# Fitting a helical minibinder to a DUF736 protein

The site on this DUF736 domain-containing protein from Asticcacaulis poses a problem of mixed chemistry. Its strands place greasy isoleucine and valine side chains among polar ones, and its loops carry both positive and negative charge. A binder has to displace water from this surface without stranding groups that need a polar partner.

Target sequence: MPQIGQFTRIRGIFTGTLRTLMFDRHIVLVPTNQPDVQGQPHYTIHIKDADGPEVGVAWKRTSDRAGEFITLALDDPTLPTPIRANLFQRDTDKKEWILMWKREPSRPSRAEDTN

Starting minibinder, 94 residues: SRELDEIANMLSALLFGMKREDFRKYSRRQKREFRRARRMLKRIMRNAGRMSVAQYRRALIRLIRRLLRFVASLANPDEEDRQLLEELLRRARQ

This is the structural model for those sequences.
């Protein structure tokens, strides 16, 4: 999974950059302040700052291997499909996080099925 | 400048990420000063593309110094906030 960004967490906000072949943009993840309801996003994603255009949403996740991480779905009218990525804490620096692109499987839900 | 944009974005997270309960503890004067700092940052960020690098740097340094004075004036200054602002000042002056 390639790294496509680097972020700093300040007061619960993630601020950083998205850098891909097509993009070099400042983006922020802002908490939604909504009740924690199943499936509801925990963050909205904006260009530049919280007043900027919304370009996606994100969810808090936990896994046995990675511990706490954030899953992003970047979705904009100019994108043919949403960009999916995970935001992981970088080593021991709890302020610094890295954004890793997640390639969507060509055969969803049946990756273990070898037929 | 990319470094100056990063500094501005971190200042934005610091100023606009403040919890409502912490803001409520500010005096009327402190609330005015904090709101003024927010407006200064928004103006800087809105106009950054029309500023020279030197103008942009000076504007951010002026704001950071104002915020350091503001934090120092609080009854219970947040040391983490002060340390972040000192680091951002150091970076802006490079």
């Amino acid at each position: 999974m390639p790294q496509i960004g680097q972020f700093t967490r300040i007061r619960g906000i993630f601020t950083g950059t998205l850098r891909t072949l097509m993009f070099d943009r400042h983006i922020v993840l802002v908490p939604t302040n909504q009740p924690d309801v199943q499936g509801q996003p925990h963050y909205t994603i904006h260009i530049k700052d919280a007043d900027g255009p919304e370009v996606g949403v994100a969810w808090k996740r936990t896994s046995d291997r990675a511990g706490e991480f954030i899953t992003l779905a970047l979705d904009d009218p100019t994108l043919p499909t949403p960009i999916r990525a995970n935001l992981f804490q970088r080593d021991t620096d709890k302020k610094e996080w890295i954004l890793m692109w997640k390639r969507e499987p060509s055969r969803p839900s049946r990756a273990e099925d070898t037929n | 400048s990319r470094e100056l944009d990063e500094i501005a974005n971190m200042l934005s997270a610091l100023l606009f990420g403040m919890k409502r309960e912490d803001f409520r503890k500010y005096s009327r004067r402190q609330k005015r000063e904090f709101r003024r700092a927010r407006r200064m940052l928004k103006r800087i960020m809105r106009n950054a593309g029309r500023m020279s690098v030197a103008q942009y740097r000076r504007a951010l340094i002026r704001l950071i110094r104002r915020l350091l004075r503001f934090v120092a004036s609080l009854a219970n200054p947040d040391e983490e906030d002060r340390q972040l602002l000192e680091e951002l000042l150091r970076r802006a002056r490079q």

All structures and binding outcomes here are computed predictions, not laboratory measurements. Each mutant is compared with the parent sequence, meaning the best design so far, and every change is made in the binder.

## Helix 1 and the target's strands

Q: What does M10→I + S12→R do to the starting design?

A: Predicted binding is weaker. In the parent sequence, M10 rests against the target's T8 and I10, while S12 grazes target D49. The mutant cannot be placed with confidence, so there is no telling whether the new arginine pairs with that aspartate.

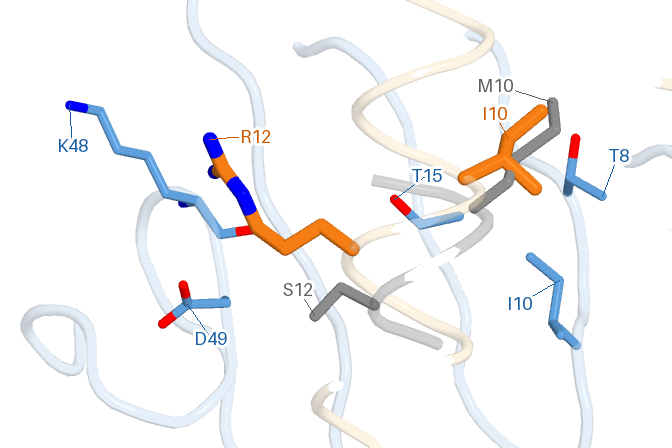
M10→I + S12→R near target T8, I10 and D49, with old side chains in gray, new ones in orange and target residues in blue. Only one of the repeated predictions is pictured each time, with dashes for its possible hydrogen bonds; the discussion ignores those that don't recur across predictions.

## Around the target's R11

Q: How does L4→F + D22→E, at opposite ends of helix 1, fare?

A: Predicted binding is much stronger, and this mutant becomes the parent sequence. Position 4 has no lasting contact before or after, but E22 forms a salt bridge with target R11 that D22 lacked. The binder's loop residue D78 also pairs with R11, while L14 gives up its backbone hydrogen bond to it. Glutamate's longer reach is a plausible explanation, although neither change is tested alone.

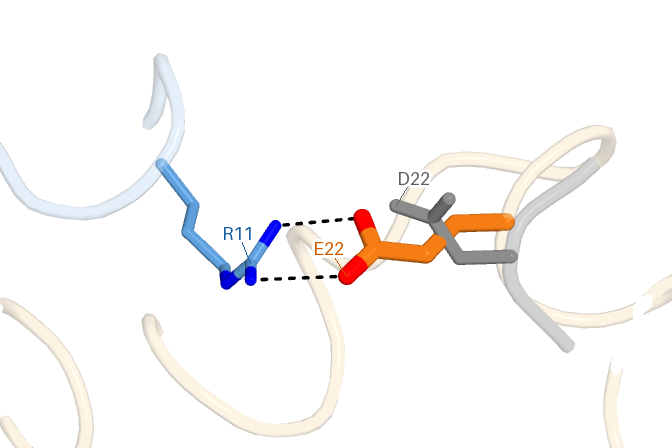
D22→E beside target R11.

Q: What follows from A13→L + E22→Y + K42→M?

A: The combination is predicted to be very damaging, and no reliable complex emerges. In the parent sequence, A13 nestles against target I10, I13 and T15, where leucine may be too large. The other changes remove the charges that pair E22 with target R11 and, on helix 2, K42 with target D51.

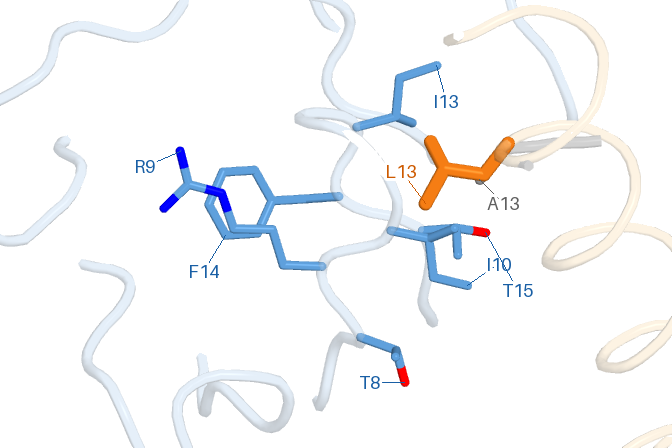
A13→L overlaid on the parent pose, near target I10, I13 and T15.

Q: And D5→I + L14→F + E22→R?

A: Predicted binding is far weaker, with the binder's placement uncertain. D5 only brushes target H26, whereas L14 lies against target I10 and R11, where a rigid ring might fit poorly. Arginine at 22 puts a positive charge in place of an acidic partner of R11, so repulsion may contribute.

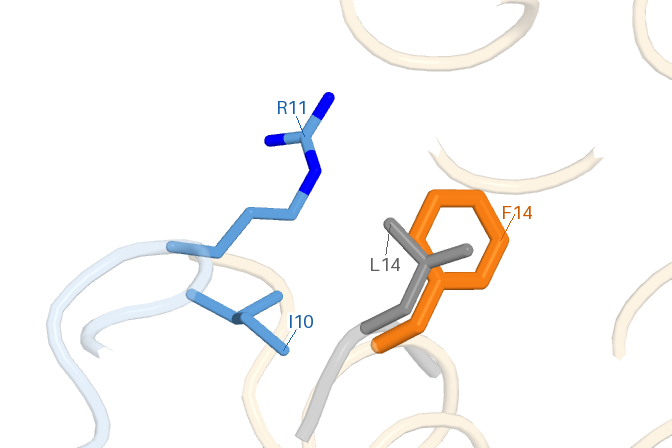
L14→F overlaid on the parent pose, beside target I10 and R11.

Q: Where does D5→A + M10→L + M18→L lead?

A: It is predicted to be very harmful. L10 touches target T8 as well as I10, and L14 regains its backbone hydrogen bond to target R11. However, A5 loses a light contact with target H26, L18 scarcely reaches R11 where methionine lay against it, and the E22 and D78 salt bridges disappear. Even conservative changes can apparently unsettle charge pairing elsewhere.

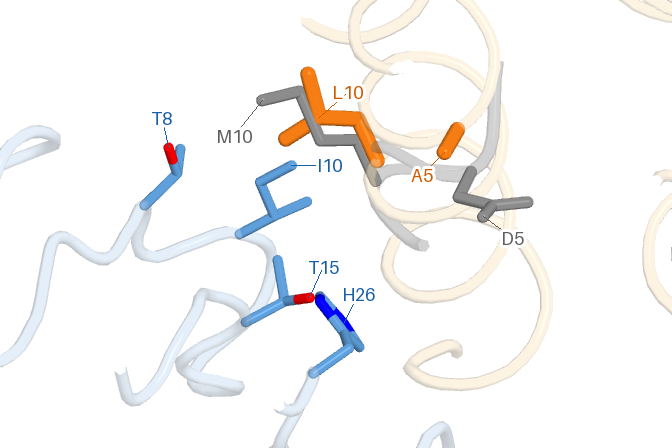
M10→L and D5→A with target T8, I10, T15 and H26.

## The strand face and its edges

Q: What is the effect of M10→E + F16→W?

A: Much weaker binding is predicted, without a trustworthy bound structure. M10 covers target I10, and F16 only skims target I13. Glutamate offers less greasy surface and tryptophan needs more room, but the contacts do not establish which matters.

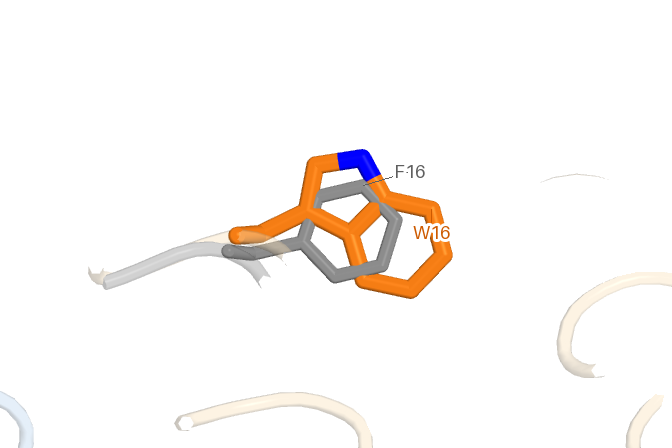
F16→W overlaid on the parent pose, with no target residue close enough to draw.

Q: How does R2→K + D5→E + D81→I compare?

A: This set is predicted to be highly damaging and yields no dependable pose. R2 pairs with target D24 near target R19, and D5 lies at the fringe of target H26; both replacements keep their charge. Isoleucine at 81, on helix 4, cannot keep the salt bridge to target R11, making it a reasonable but unproven suspect.

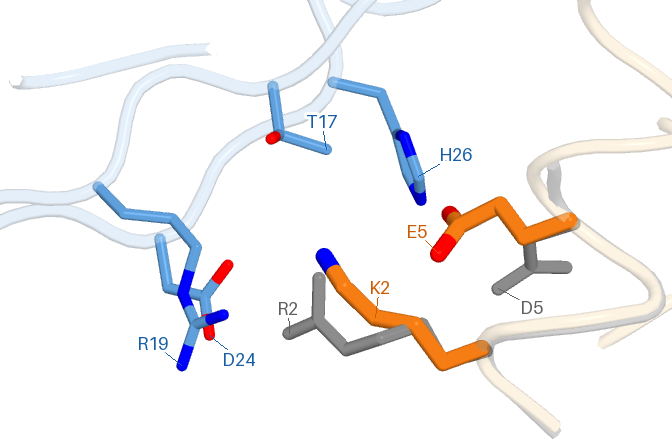
R2→K and D5→E overlaid on the parent pose, near target R19, D24 and H26.

Q: What happens with N9→E + K42→R + M45→R, spanning helices 1 and 2?

A: Predicted binding is a great deal weaker. In the parent sequence, N9 hydrogen-bonds to target H26, K42 pairs with target D51, and M45 leans on target D49. Arginines facing an acidic loop look sensible on paper, yet the mutant finds no convincing position, and the cause remains open.

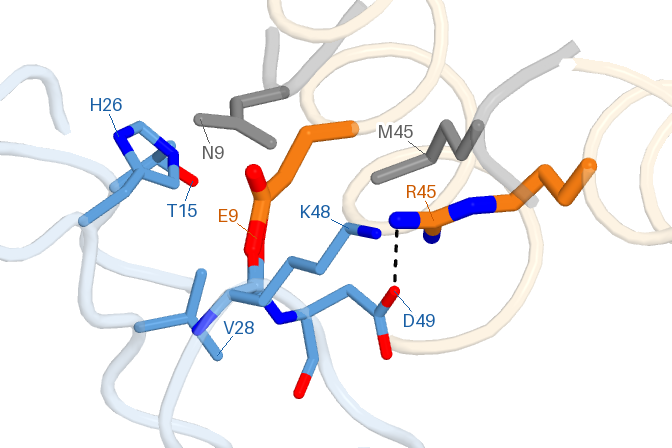
N9→E and M45→R with target H26, V28, K48 and D49.

Q: What about R2→K + M10→F + A13→V?

A: These changes are predicted to be very harmful. The bound arrangement is unresolved, so lysine may or may not preserve the bridge to target D24. Both M10 and A13 touch target I10, and adding a ring and a branched side chain on neighbouring helical turns could crowd that surface.

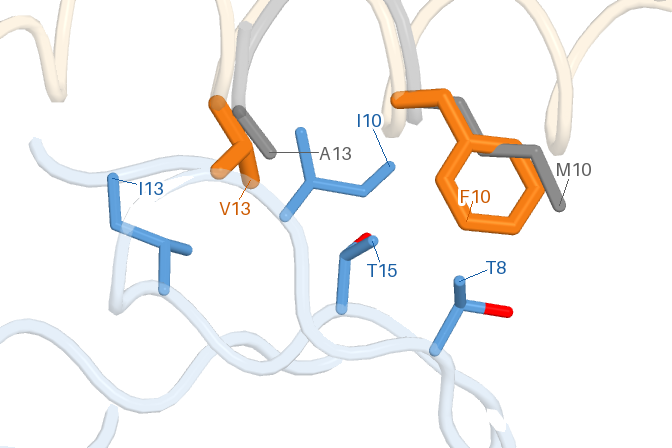
A13→V and M10→F overlaid on the parent pose, with target T8, I10, I13 and T15.

Q: What comes of M10→Q + F16→L + E22→D?

A: The trio is predicted to be highly advantageous and is carried forward in the new parent sequence. Q10 still lies against target I10 and adds a hydrogen bond to target T8, suiting a spot that is part greasy and part polar. L16 settles against target I13, V30 and A50, where phenylalanine made only glancing contact with I13.

D22 keeps the salt bridge to target R11, so glutamate's length is not essential here. Binder E21 now pairs with R11 too, although L14 no longer rests on it, and binder R20 hydrogen-bonds to target N33 and the backbone of P31. The helix seems to seat better overall, and no single change can claim the credit.

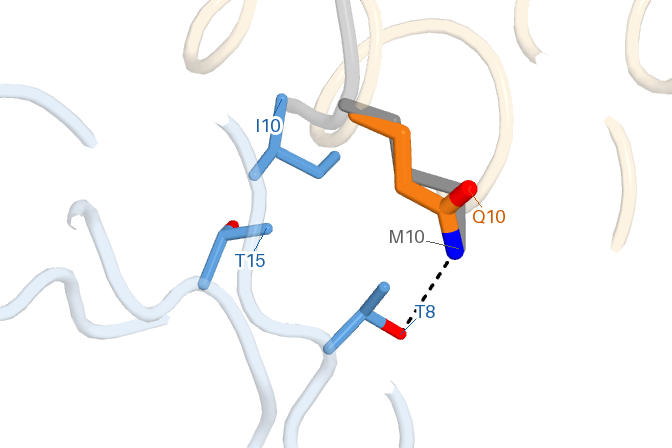
M10→Q with target T8, I10 and T15.

## The middle of helix 1 and the target's loops

Q: How does S12→R + A13→G + D81→S turn out?

A: Predicted binding is much weaker. R12 does gain contacts, lying along target K48 and D49 and hydrogen-bonding to the K48 backbone, where serine hardly reached D49. But G13 loses most of alanine's packing, binder L16 leaves target V30, and S81 offers target R11 a hydrogen bond in place of a salt bridge. Glycine may also loosen the helix. Gains at the rim appear unable to repay these losses.

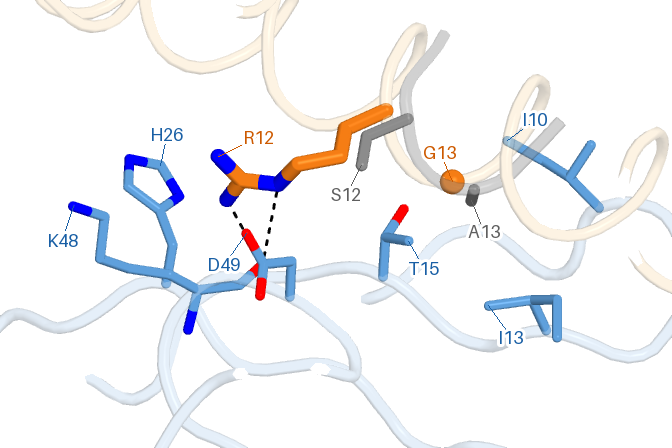
A13→G and S12→R near target I10, I13, T15, K48 and D49.

Q: What does M18→E + R20→W + E21→Y bring?

A: It is predicted to be severely damaging, leaving no credible docking. M18 normally lies against target R11, E21 pairs with that arginine's charge, and R20 bonds to target P31 and N33. Aromatic rings at 20 and 21 probably cannot reproduce those polar contacts, and a new acid at 18 need not substitute for the one removed.

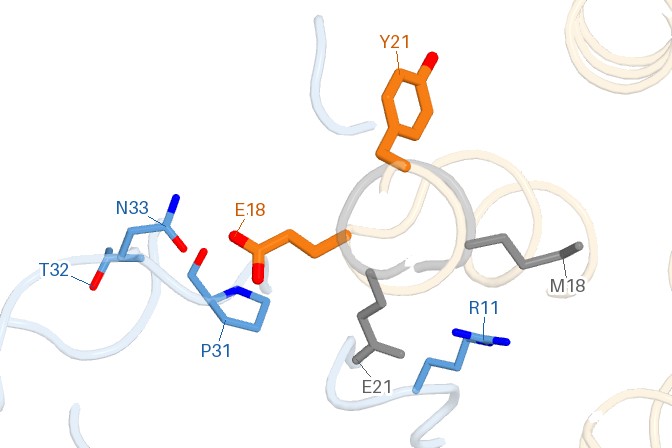
E21→Y and M18→E overlaid on the parent pose, near target R11, P31, T32 and N33.

Q: And N9→A + S12→A + D78→R?

A: This mutant is predicted to be tolerated, with binding about level, and the parent sequence stays. A9 loses the hydrogen bond to target H26, A12 loses a faint touch on target D49, and binder L16 slips off target A50. R78 rests against target R11 despite their like charges, replacing a salt bridge. The lost contacts may be dispensable, or the new packing may offset them.

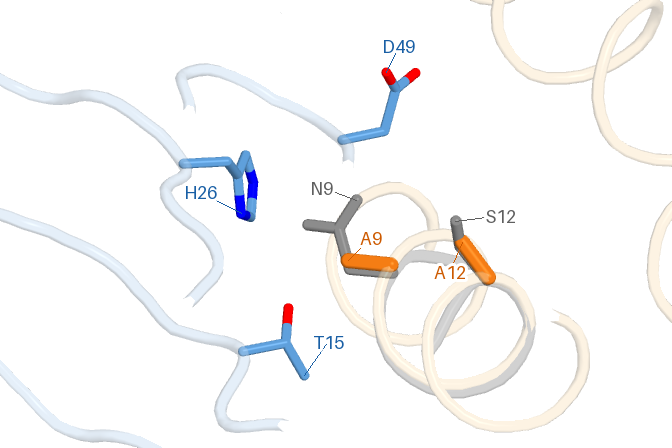
N9→A and S12→A with target T15, H26 and D49.

Q: What results from N9→D + A13→M + E21→Y?

A: Far weaker binding is predicted. M13 keeps alanine's contacts and extends to target V28, but binder Q10 parts from target T8 and L16 from target V30, as though the larger side chain props the helix up. D9 also loses the hydrogen bond to target H26, and Y21 the salt bridge to target R11, so the cost may be shared.

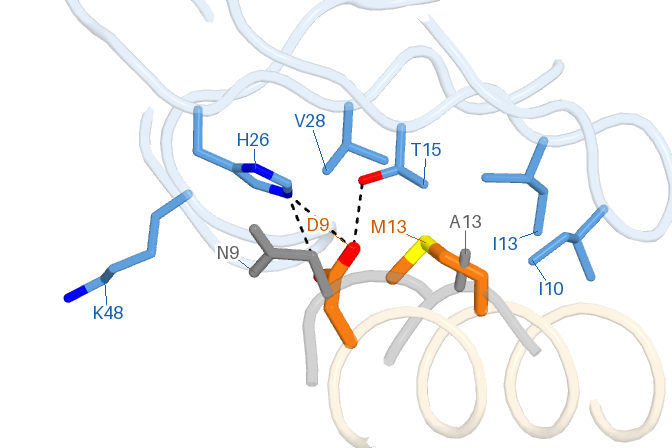
A13→M and N9→D near target I10, I13, T15, H26 and V28.

## From target T8 to the R11 turn and I13

Q: How does R2→K + Q10→D perform?

A: The pair is predicted to be harmless but brings no clear gain, so it is not kept. Position 2 remains a positive charge near target R19. D10 stays against target I10 while losing glutamine's contacts with T8, which suggests that the hydrogen bond is optional and that an acid can sit here.

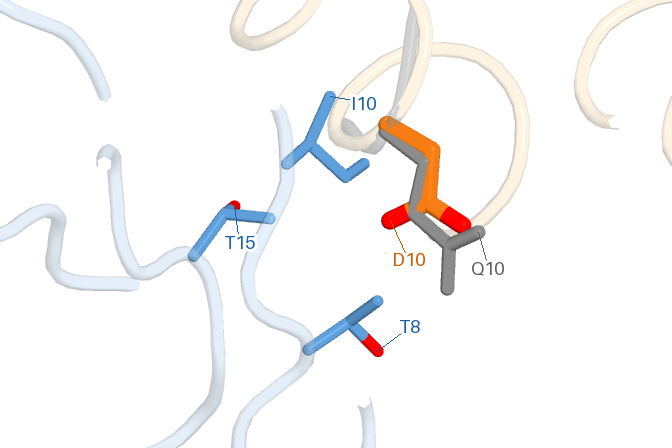
Q10→D with target T8, I10 and T15.

Q: What do D78→N + D81→A, in the binder's loop and helix 4, do together?

A: They are predicted to be very harmful. Both aspartates form salt bridges with target R11, whereas N78 only grazes it and A81 has no stable contact. Because an earlier mutant tolerates losing D78, the likelier cause is the loss of D81, or of both charges at once.

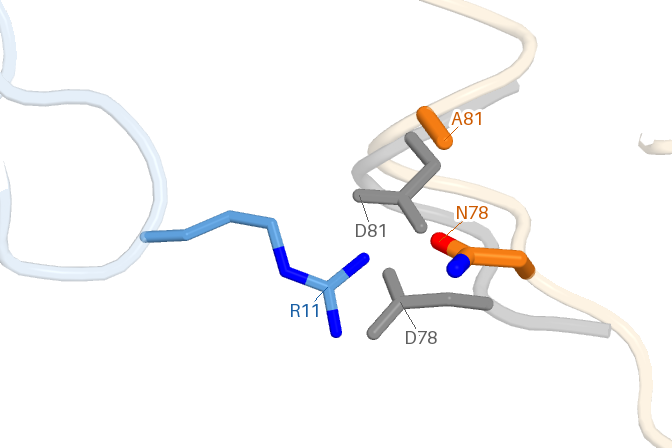
D78→N + D81→A beside target R11.

Q: Where does A13→K + L16→R + G17→Y leave the design?

A: Predicted binding is much weaker, and the complex cannot be modelled reliably. A13 and L16 cover a largely nonpolar patch including target I10, I13 and V30, where long, charged side chains would probably be costly to bury. G17 passes close to target R11 and I13 and may leave little room for tyrosine.

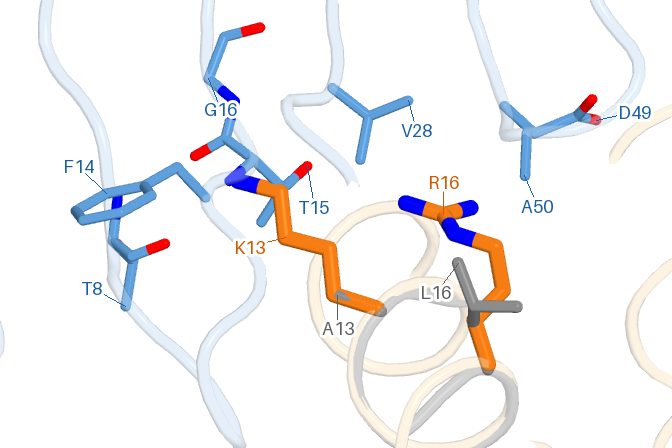
A13→K and L16→R overlaid on the parent pose, near target T15, V28, D49 and A50.

Q: What is the effect of Q10→T + E21→W?

A: Binding is predicted to be weaker. T10 retains target I10 but loses T8, and W21 trades the salt bridge with target R11 for a hydrogen bond to its backbone. Since the D10 mutant also loses T8 without evident cost, the missing charge at 21 is the more plausible explanation.

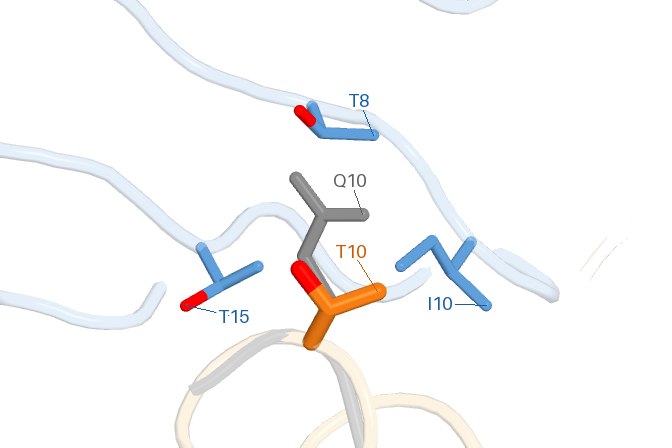
Q10→T with target T8, I10 and T15.

## The whole interface

The best design overall comes from the M10→Q + F16→L + E22→D mutant, with much stronger predicted binding than the start. Position 22 has returned to aspartate, so the net difference is L4→F + M10→Q + F16→L.

Final sequence: SREFDEIANQLSALLLGMKREDFRKYSRRQKREFRRARRMLKRIMRNAGRMSVAQYRRALIRLIRRLLRFVASLANPDEEDRQLLEELLRRARQ

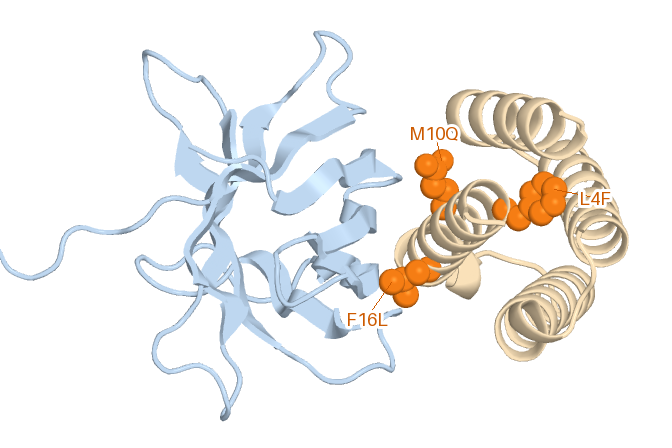
The final complex, with the target in pale blue, the binder in pale orange and side chains that differ from the start as orange spheres.

The predictions favor a close, nonpolar fit over the target's I10, I13 and V30, supplied by alanine at binder position 13 and leucines at 14, 16 and 84. Position 10 suits glutamine, with aspartate tolerated. They also favor acids around target R11, at 21, 22 and especially 81, with M18 alongside and R20 reaching target P31 and N33. Binder positions 9, 12 and 78 appear more forgiving.

The changes to avoid are enlarging A13 or shrinking it to glycine, putting a large ring or a charge at 16, and stripping acids from 21, 22 or 81. Because every mutant combines several changes, these preferences are inferences from predicted patterns.